Engineer: The surface our nanobody covers is an extended stretch near the target's N-terminus, together with the neighboring helices. The target is an addiction module antidote protein from Stenotrophomonas, possibly a single domain of it.

Target sequence: MSKLKTIPFDPADYLADDVAIATYLSEALAAGDAGHFQEALGTVARARGMGGVAEVSGLGRESLYKALRPGAHPRFDTVQRVLSALGVHLIVQAGKA

Starting binder: QVQLQESGGGLVQAGGSLRLSCAGSGRISSFSAVAWFRQAPGKEREFVSSIYWRLGISVYRDSVKGRFTIARDNAANAVYLQMNSLKPEDTAVYYCAALNLRTKQAYWGQGTQVTVSS

Analyst: Every structure and binding effect we discuss is computed, not measured. Numbering is sequential along each chain, without an antibody scheme. Each trial mutates the binder and is compared with the template, the best design so far.

Engineer: What about leucine 55 to histidine, leucine 101 to methionine and arginine 102 to histidine?

Analyst: The predicted effect is negative. In the template, Leu55 touches the target's Ser26 and Glu27, Leu101 lies against its Phe9, Tyr14 and Tyr24, and Arg102 forms salt bridges with its Asp33 and Glu39. The variant has no reliable pose, and no single mutation can be blamed.

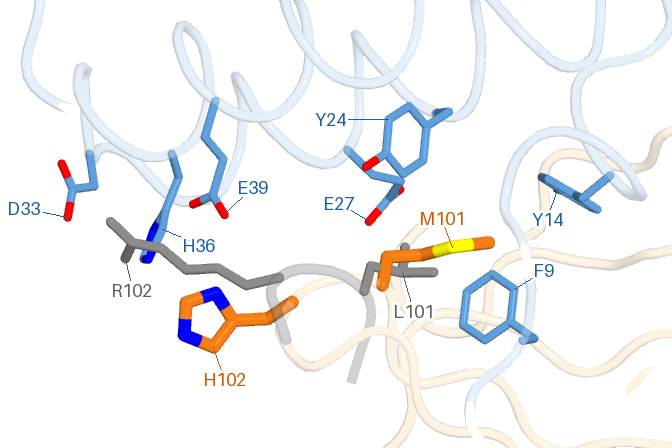
Leucine 101 to methionine and arginine 102 to histidine near target Phe9, Tyr14, Asp33 and Glu39, with old side chains gray, new ones orange and target residues blue. Here and below, any dashes link polar atoms that lie close in one sampled model; only those that persist from model to model count as bonds in the text.

Engineer: And arginine 102 to lysine alone?

Analyst: It underperforms in silico, with its placement uncertain. Lysine keeps the charge, so I infer that arginine's reach and flat guanidinium group better suit the target's acidic residues and adjacent His36.

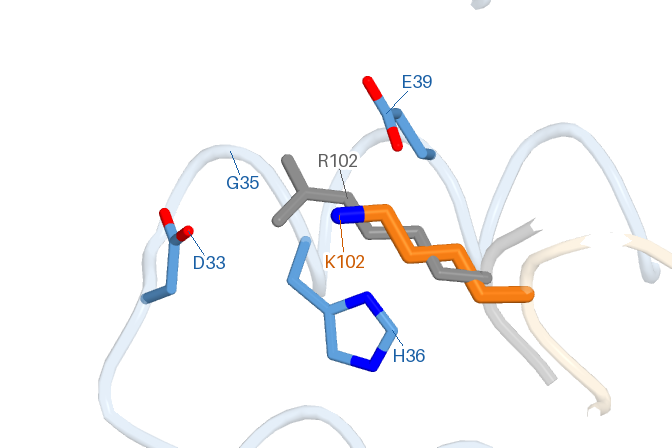
Arginine 102 to lysine, with target Asp33, His36 and Glu39.

Engineer: How about alanine 106 to leucine with tyrosine 107 to glycine?

Analyst: That is expected to be a weaker binder. Ala106 makes a backbone hydrogen bond with the target's Ile7, while Tyr107 covers its Leu4 and Thr6. Added bulk or a floppier backbone could disturb this pairing, but there is no dependable pose to check.

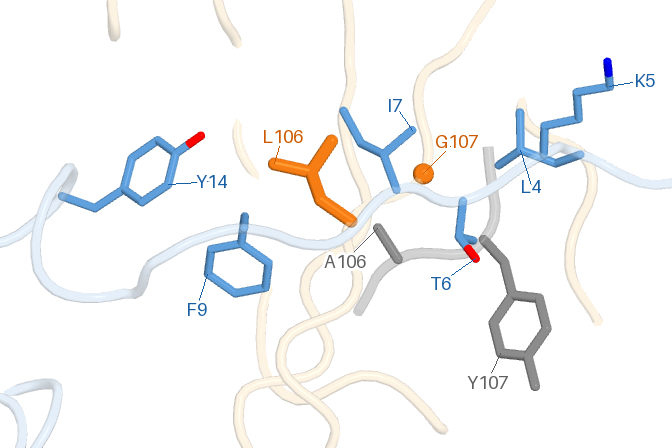
Alanine 106 to leucine and tyrosine 107 to glycine, with target Leu4, Thr6 and Ile7.

Engineer: Serine 32 to threonine, leucine 55 to isoleucine and tyrosine 107 to isoleucine?

Analyst: The predicted effect is neutral, so the template stays. Thr32 and Ile55 still touch the target's Glu27, and Ile107 its Thr6. Contacts with its Ser26 and Leu4 disappear, perhaps offset by binder Tyr52 hydrogen-bonding to the target's Tyr24 backbone and Ala106 reaching its Phe9.

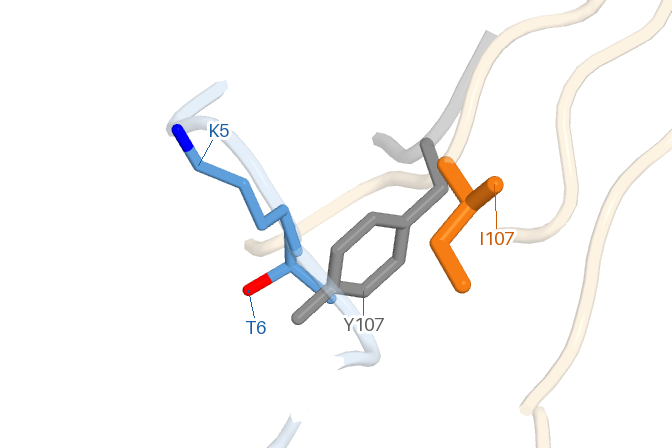
Tyrosine 107 to isoleucine near target Lys5 and Thr6, with the old binder overlaid on the new pose.

Engineer: Serine 50 to threonine, arginine 102 to aspartate and tyrosine 107 to tryptophan?

Analyst: Together they are computed to be unfavorable, and the arrangement is unresolved. Aspartate would bring negative charge toward the target's Asp33 and Glu39. Repulsion is plausible, though the residues facing its Tyr14, Leu4 and Thr6 change too.

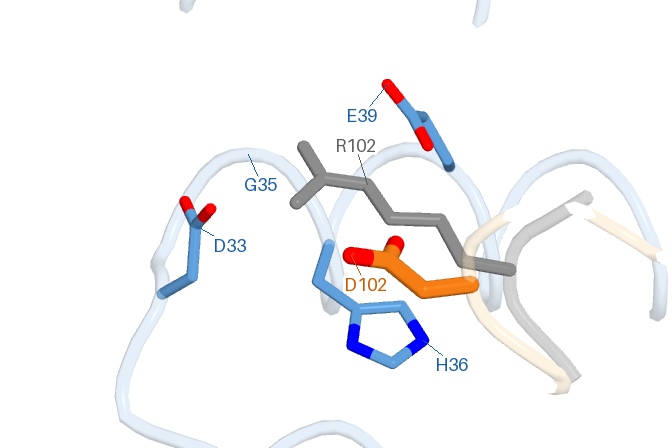
Arginine 102 to aspartate near target Asp33 and Glu39, with the variant overlaid on the earlier pose.

Engineer: What do tyrosine 52 to lysine and valine 59 to alanine do?

Analyst: They are predicted to diminish binding. Tyr52 nestles among the target's Tyr14, Thr23, Tyr24 and Glu27, and Val59 meets its Ala20. Losing a ring and shortening a hydrophobic side chain may both loosen the fit, although no trustworthy pose emerges.

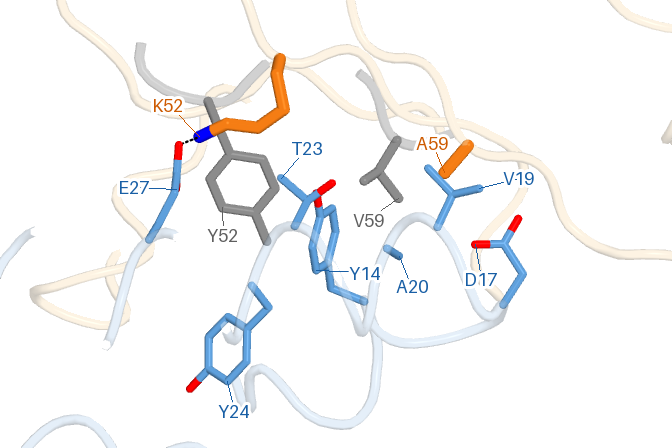
Tyrosine 52 to lysine and valine 59 to alanine, with target Tyr14, Ala20, Thr23, Tyr24 and Glu27.

Engineer: Isoleucine 57 to threonine, paired with arginine 102 to lysine?

Analyst: This pair underperforms in silico and cannot be placed with confidence. Ile57 rests against the target's Thr23, but Lys102 is unfavorable by itself, so we learn little about position 57.

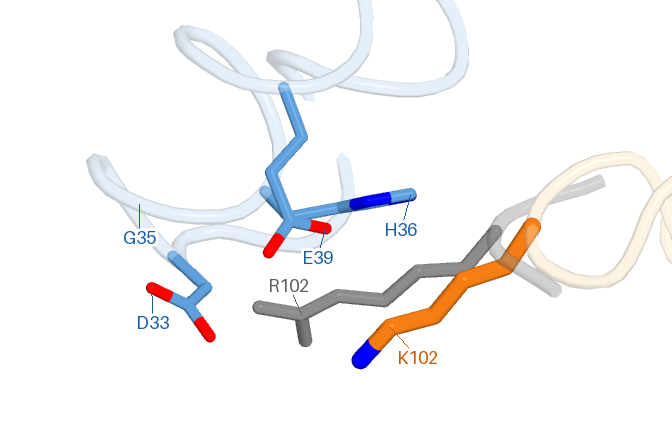
Arginine 102 to lysine beside target Asp33, Gly35, His36 and Glu39.

Engineer: Serine 50 to phenylalanine, arginine 54 to tyrosine and lysine 104 to phenylalanine?

Analyst: This is expected to be a stronger binder, and it becomes the template. Phe104 keeps contact with the target's Pro11 and Thr43, surfaces a ring may suit, while giving up lysine's hydrogen bonds to its Phe9 and Thr43. Tyr54 adds the target's Glu27 and Ala31 to the existing Ala30 contact, and both it and Leu55 gain backbone hydrogen bonds to Glu27. Phe50 touches the target's Tyr14, which binder Tyr52 no longer does. The credit cannot be divided from this trial.

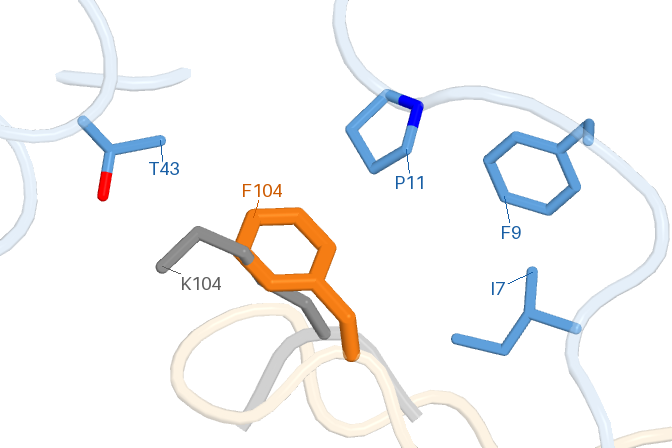
Lysine 104 to phenylalanine, with target Ile7, Phe9, Pro11 and Thr43.

Engineer: From there, tyrosine 54 to aspartate?

Analyst: The mutation is computed to be unfavorable, leaving no convincing pose. Aspartate probably covers the target's Ala30 and Ala31 poorly, and its Glu27 would be a repulsive neighbor.

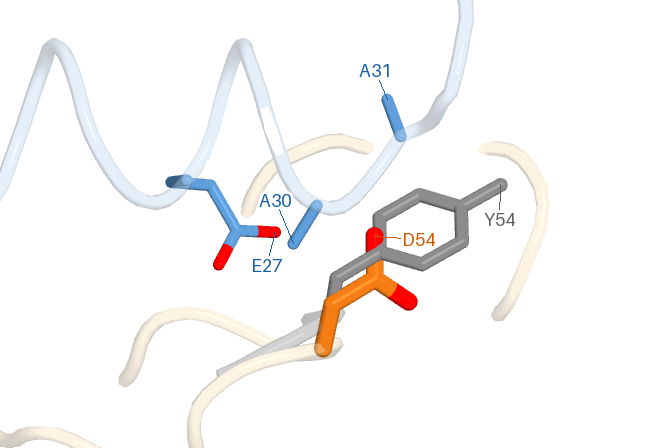
Tyrosine 54 to aspartate, with target Glu27, Ala30 and Ala31.

Engineer: Tyrosine 52 to arginine?

Analyst: That is predicted to diminish binding sharply. Arginine might seem a good partner for the target's Glu27, yet the complex becomes uncertain. A rigid ring against its Thr23 and Tyr24 apparently matters more than opposite charge.

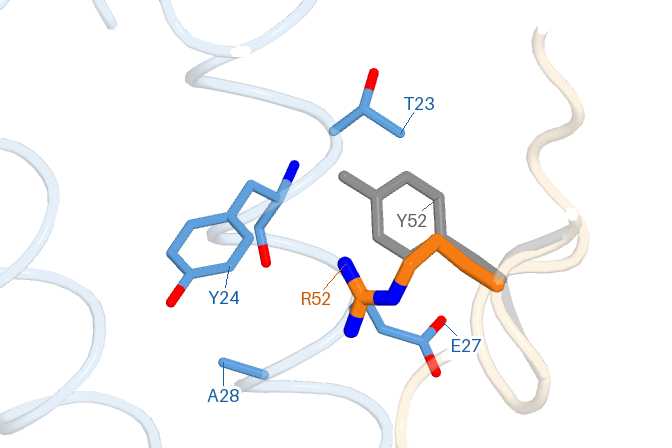
Tyrosine 52 to arginine near target Thr23, Tyr24 and Glu27, with the variant overlaid on the earlier pose.

Engineer: Serine 32 to threonine, tyrosine 52 to asparagine and tyrosine 54 to leucine?

Analyst: The predicted effect is strongly negative, without a credible pose. Both rings along the target helix carrying Glu27 are removed. Ser32 only grazes that residue, and threonine is tolerated in an earlier combination, so I suspect the tyrosine replacements.

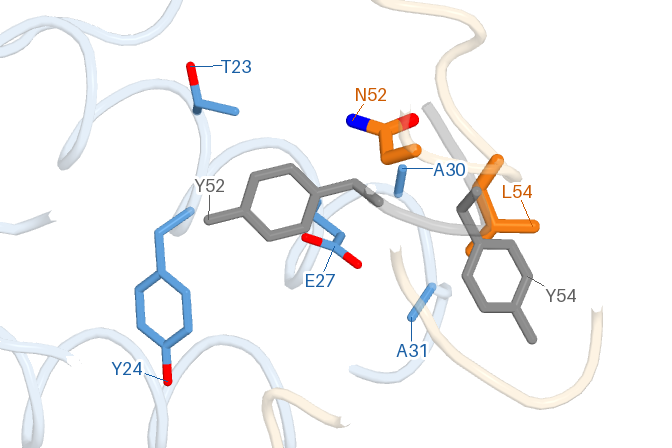
Tyrosine 52 to asparagine and tyrosine 54 to leucine, with target Thr23, Tyr24, Glu27 and Ala30.

Engineer: Tyrosine 52 to glutamine with alanine 106 to serine?

Analyst: Expect a much weaker binder, with no settled orientation. Ala106 only brushes the target's Lys5 and Ile7 in this template. The likelier cause is glutamine, which can hydrogen-bond but lacks tyrosine's broad face.

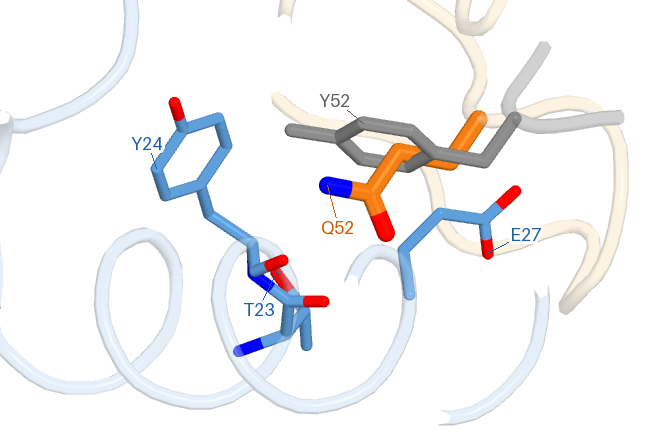
Tyrosine 52 to glutamine, with target Thr23, Tyr24 and Glu27.

Engineer: Serine 32 to tyrosine and tryptophan 53 to lysine?

Analyst: Predicted binding is essentially unchanged, and the template stays. Tyr32 reaches the target's His36. Lys53 retains the backbone hydrogen bond to its Glu27, which evidently needs no tryptophan. Binder Leu99 shifts from the target's Phe9 to Ile7, and Phe104 gains a backbone bond there, with no net benefit.

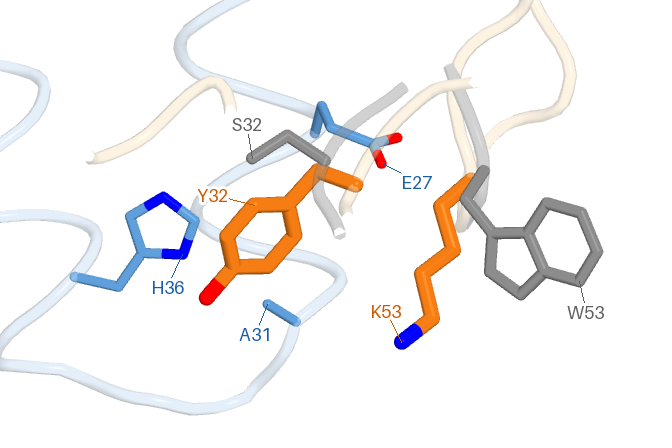
Serine 32 to tyrosine and tryptophan 53 to lysine, with target Glu27, Ala31 and His36.

Engineer: Serine 32 to aspartate, tyrosine 52 to asparagine and tyrosine 54 to phenylalanine?

Analyst: The combination underperforms badly in silico, and its pose is doubtful. Keeping a ring at 54 does not rescue a design lacking Tyr52. Asp32 might also repel the target's Glu27.

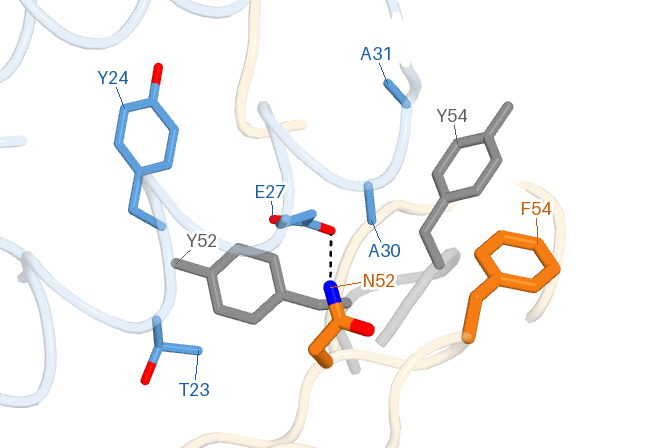
Tyrosine 52 to asparagine and tyrosine 54 to phenylalanine, with target Tyr24, Glu27, Ala30 and Ala31.

Engineer: What about phenylalanine 50 to serine, the starting residue?

Analyst: It is predicted to boost binding greatly, giving a new template. Ser50 and Tyr52 both gain hydrogen bonds to the target's Tyr14, and framework Phe47 gains a backbone bond to its Asp13. The gain comes despite Arg102 losing its salt bridge to the target's Asp33. Phe50 probably crowds Tyr14, so the earlier triple mutation seems to succeed in spite of it.

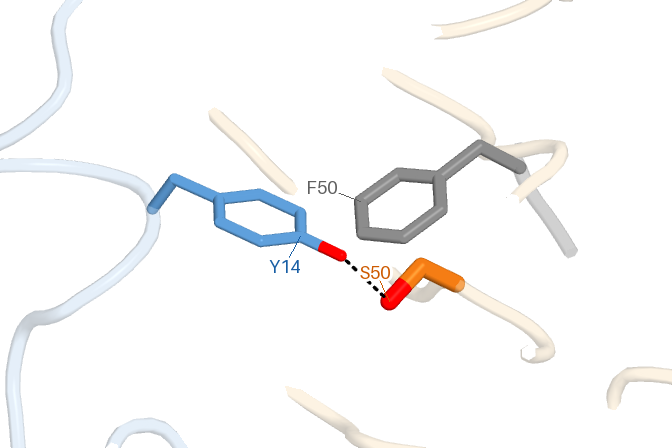
Phenylalanine 50 to serine, with target Tyr14.

Engineer: Tyrosine 54 to arginine with isoleucine 57 to asparagine?

Analyst: The predicted effect is positive, and both mutations enter the template. Arg54 gives up the target's Glu27 and Ala31 but rests on its Ala30 and hydrogen-bonds to that backbone. Asn57 has only a faint contact with the target's Thr23, and binder Asp62 no longer sits near its like-charged Asp17. Less repulsion may help, but neither mutation is isolated.

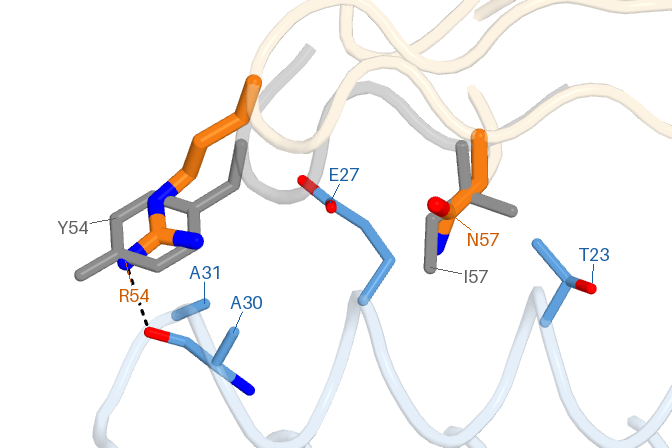
Tyrosine 54 to arginine and isoleucine 57 to asparagine, with target Thr23, Glu27, Ala30 and Ala31.

Engineer: Leucine 55 to tyrosine?

Analyst: It is computed to be neutral, so leucine stays. Leu55 skims the target's Ser26, Glu27 and Ala30. Tyrosine sits more firmly on Ala30, but binder Tyr52 loses touch with the target's Tyr24, possibly canceling the gain.

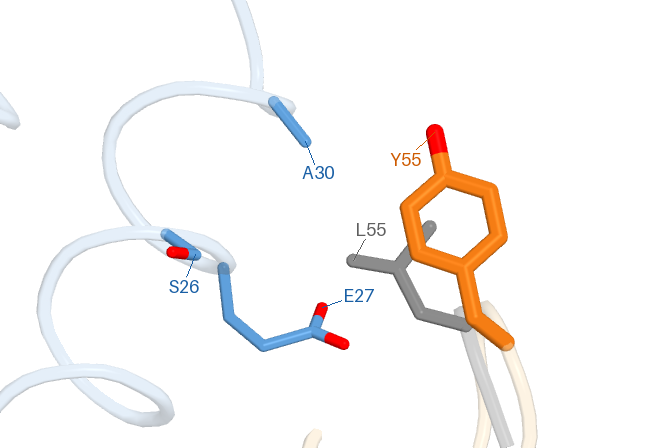
Leucine 55 to tyrosine, with target Ser26, Glu27 and Ala30.

Engineer: Leucine 99 to valine and leucine 101 to glycine?

Analyst: These are computed to be unfavorable. Val99 keeps the target's Phe9 but misses its Tyr14. Gly101 preserves a backbone bond to its Tyr24 while losing the side-chain contacts with Phe9, Tyr14 and Tyr24. Binder Ser50 also loses its hydrogen bond. Smaller residues seem to leave this aromatic patch underfilled.

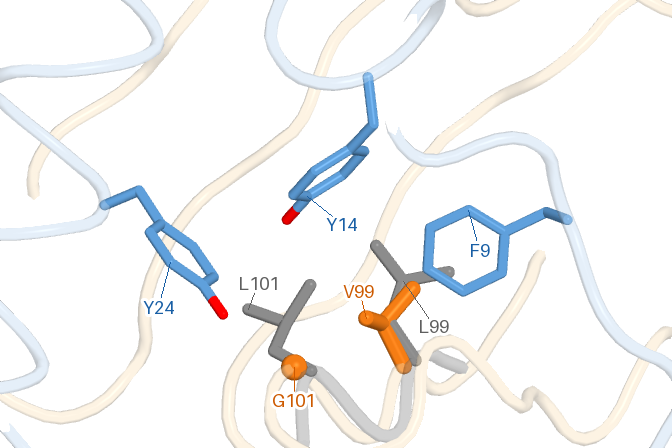
Leucine 99 to valine and leucine 101 to glycine, with target Phe9, Tyr14 and Tyr24.

Engineer: Phenylalanine 104 to glutamine?

Analyst: That is expected to be a far weaker binder. In this template, Phe104 fits among the target's Phe9, Pro11, Tyr14, Tyr24 and Thr43. Glutamine keeps the backbone bond to Phe9, but its side chain holds only Pro11, and binder Phe47 and Ser50 lose hydrogen bonds. I infer that the ring anchors a hydrophobic pocket.

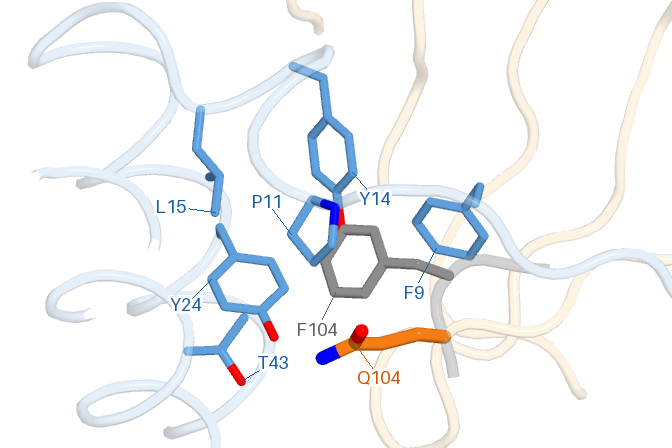
Phenylalanine 104 to glutamine, with target Phe9, Pro11, Tyr14, Tyr24 and Thr43.

Engineer: Which design is best overall?

Analyst: The current template, which far outperforms the start in silico and has a confidently modelled interface. Its only net mutations are isoleucine 57 to asparagine and lysine 104 to phenylalanine.

Final binder: QVQLQESGGGLVQAGGSLRLSCAGSGRISSFSAVAWFRQAPGKEREFVSSIYWRLGNSVYRDSVKGRFTIARDNAANAVYLQMNSLKPEDTAVYYCAALNLRTFQAYWGQGTQVTVSS

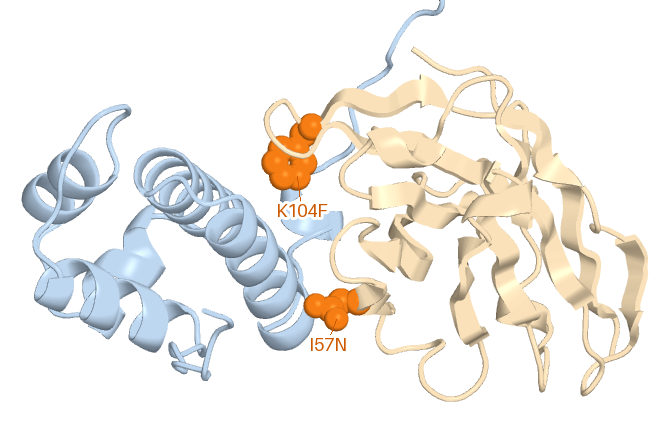
The whole final complex, with the target pale blue, the binder pale orange and side chains differing from the start as orange spheres.

Engineer: So what does this target want from a binder?

Analyst: The predictions favor hydrophobic filling around the target's Phe9, Tyr14 and Tyr24, supplied by binder Phe104, Leu99 and Leu101. They favor tyrosine at 52 and a small serine at 50, both hydrogen-bonding to the target's Tyr14, and arginine at 102 facing its Glu39. Binder residues 104 to 108 run along the target's N-terminal stretch, secured partly by backbone bonds, while framework Arg61 and Lys65 pair with its Asp13 and Asp17.

Binder positions 32, 53 and 55 look more tolerant. The predictions argue against replacing Tyr52 or Arg102, shrinking both CDR3 leucines, or placing a ring at 50, aspartate at 54 or glutamine at 104.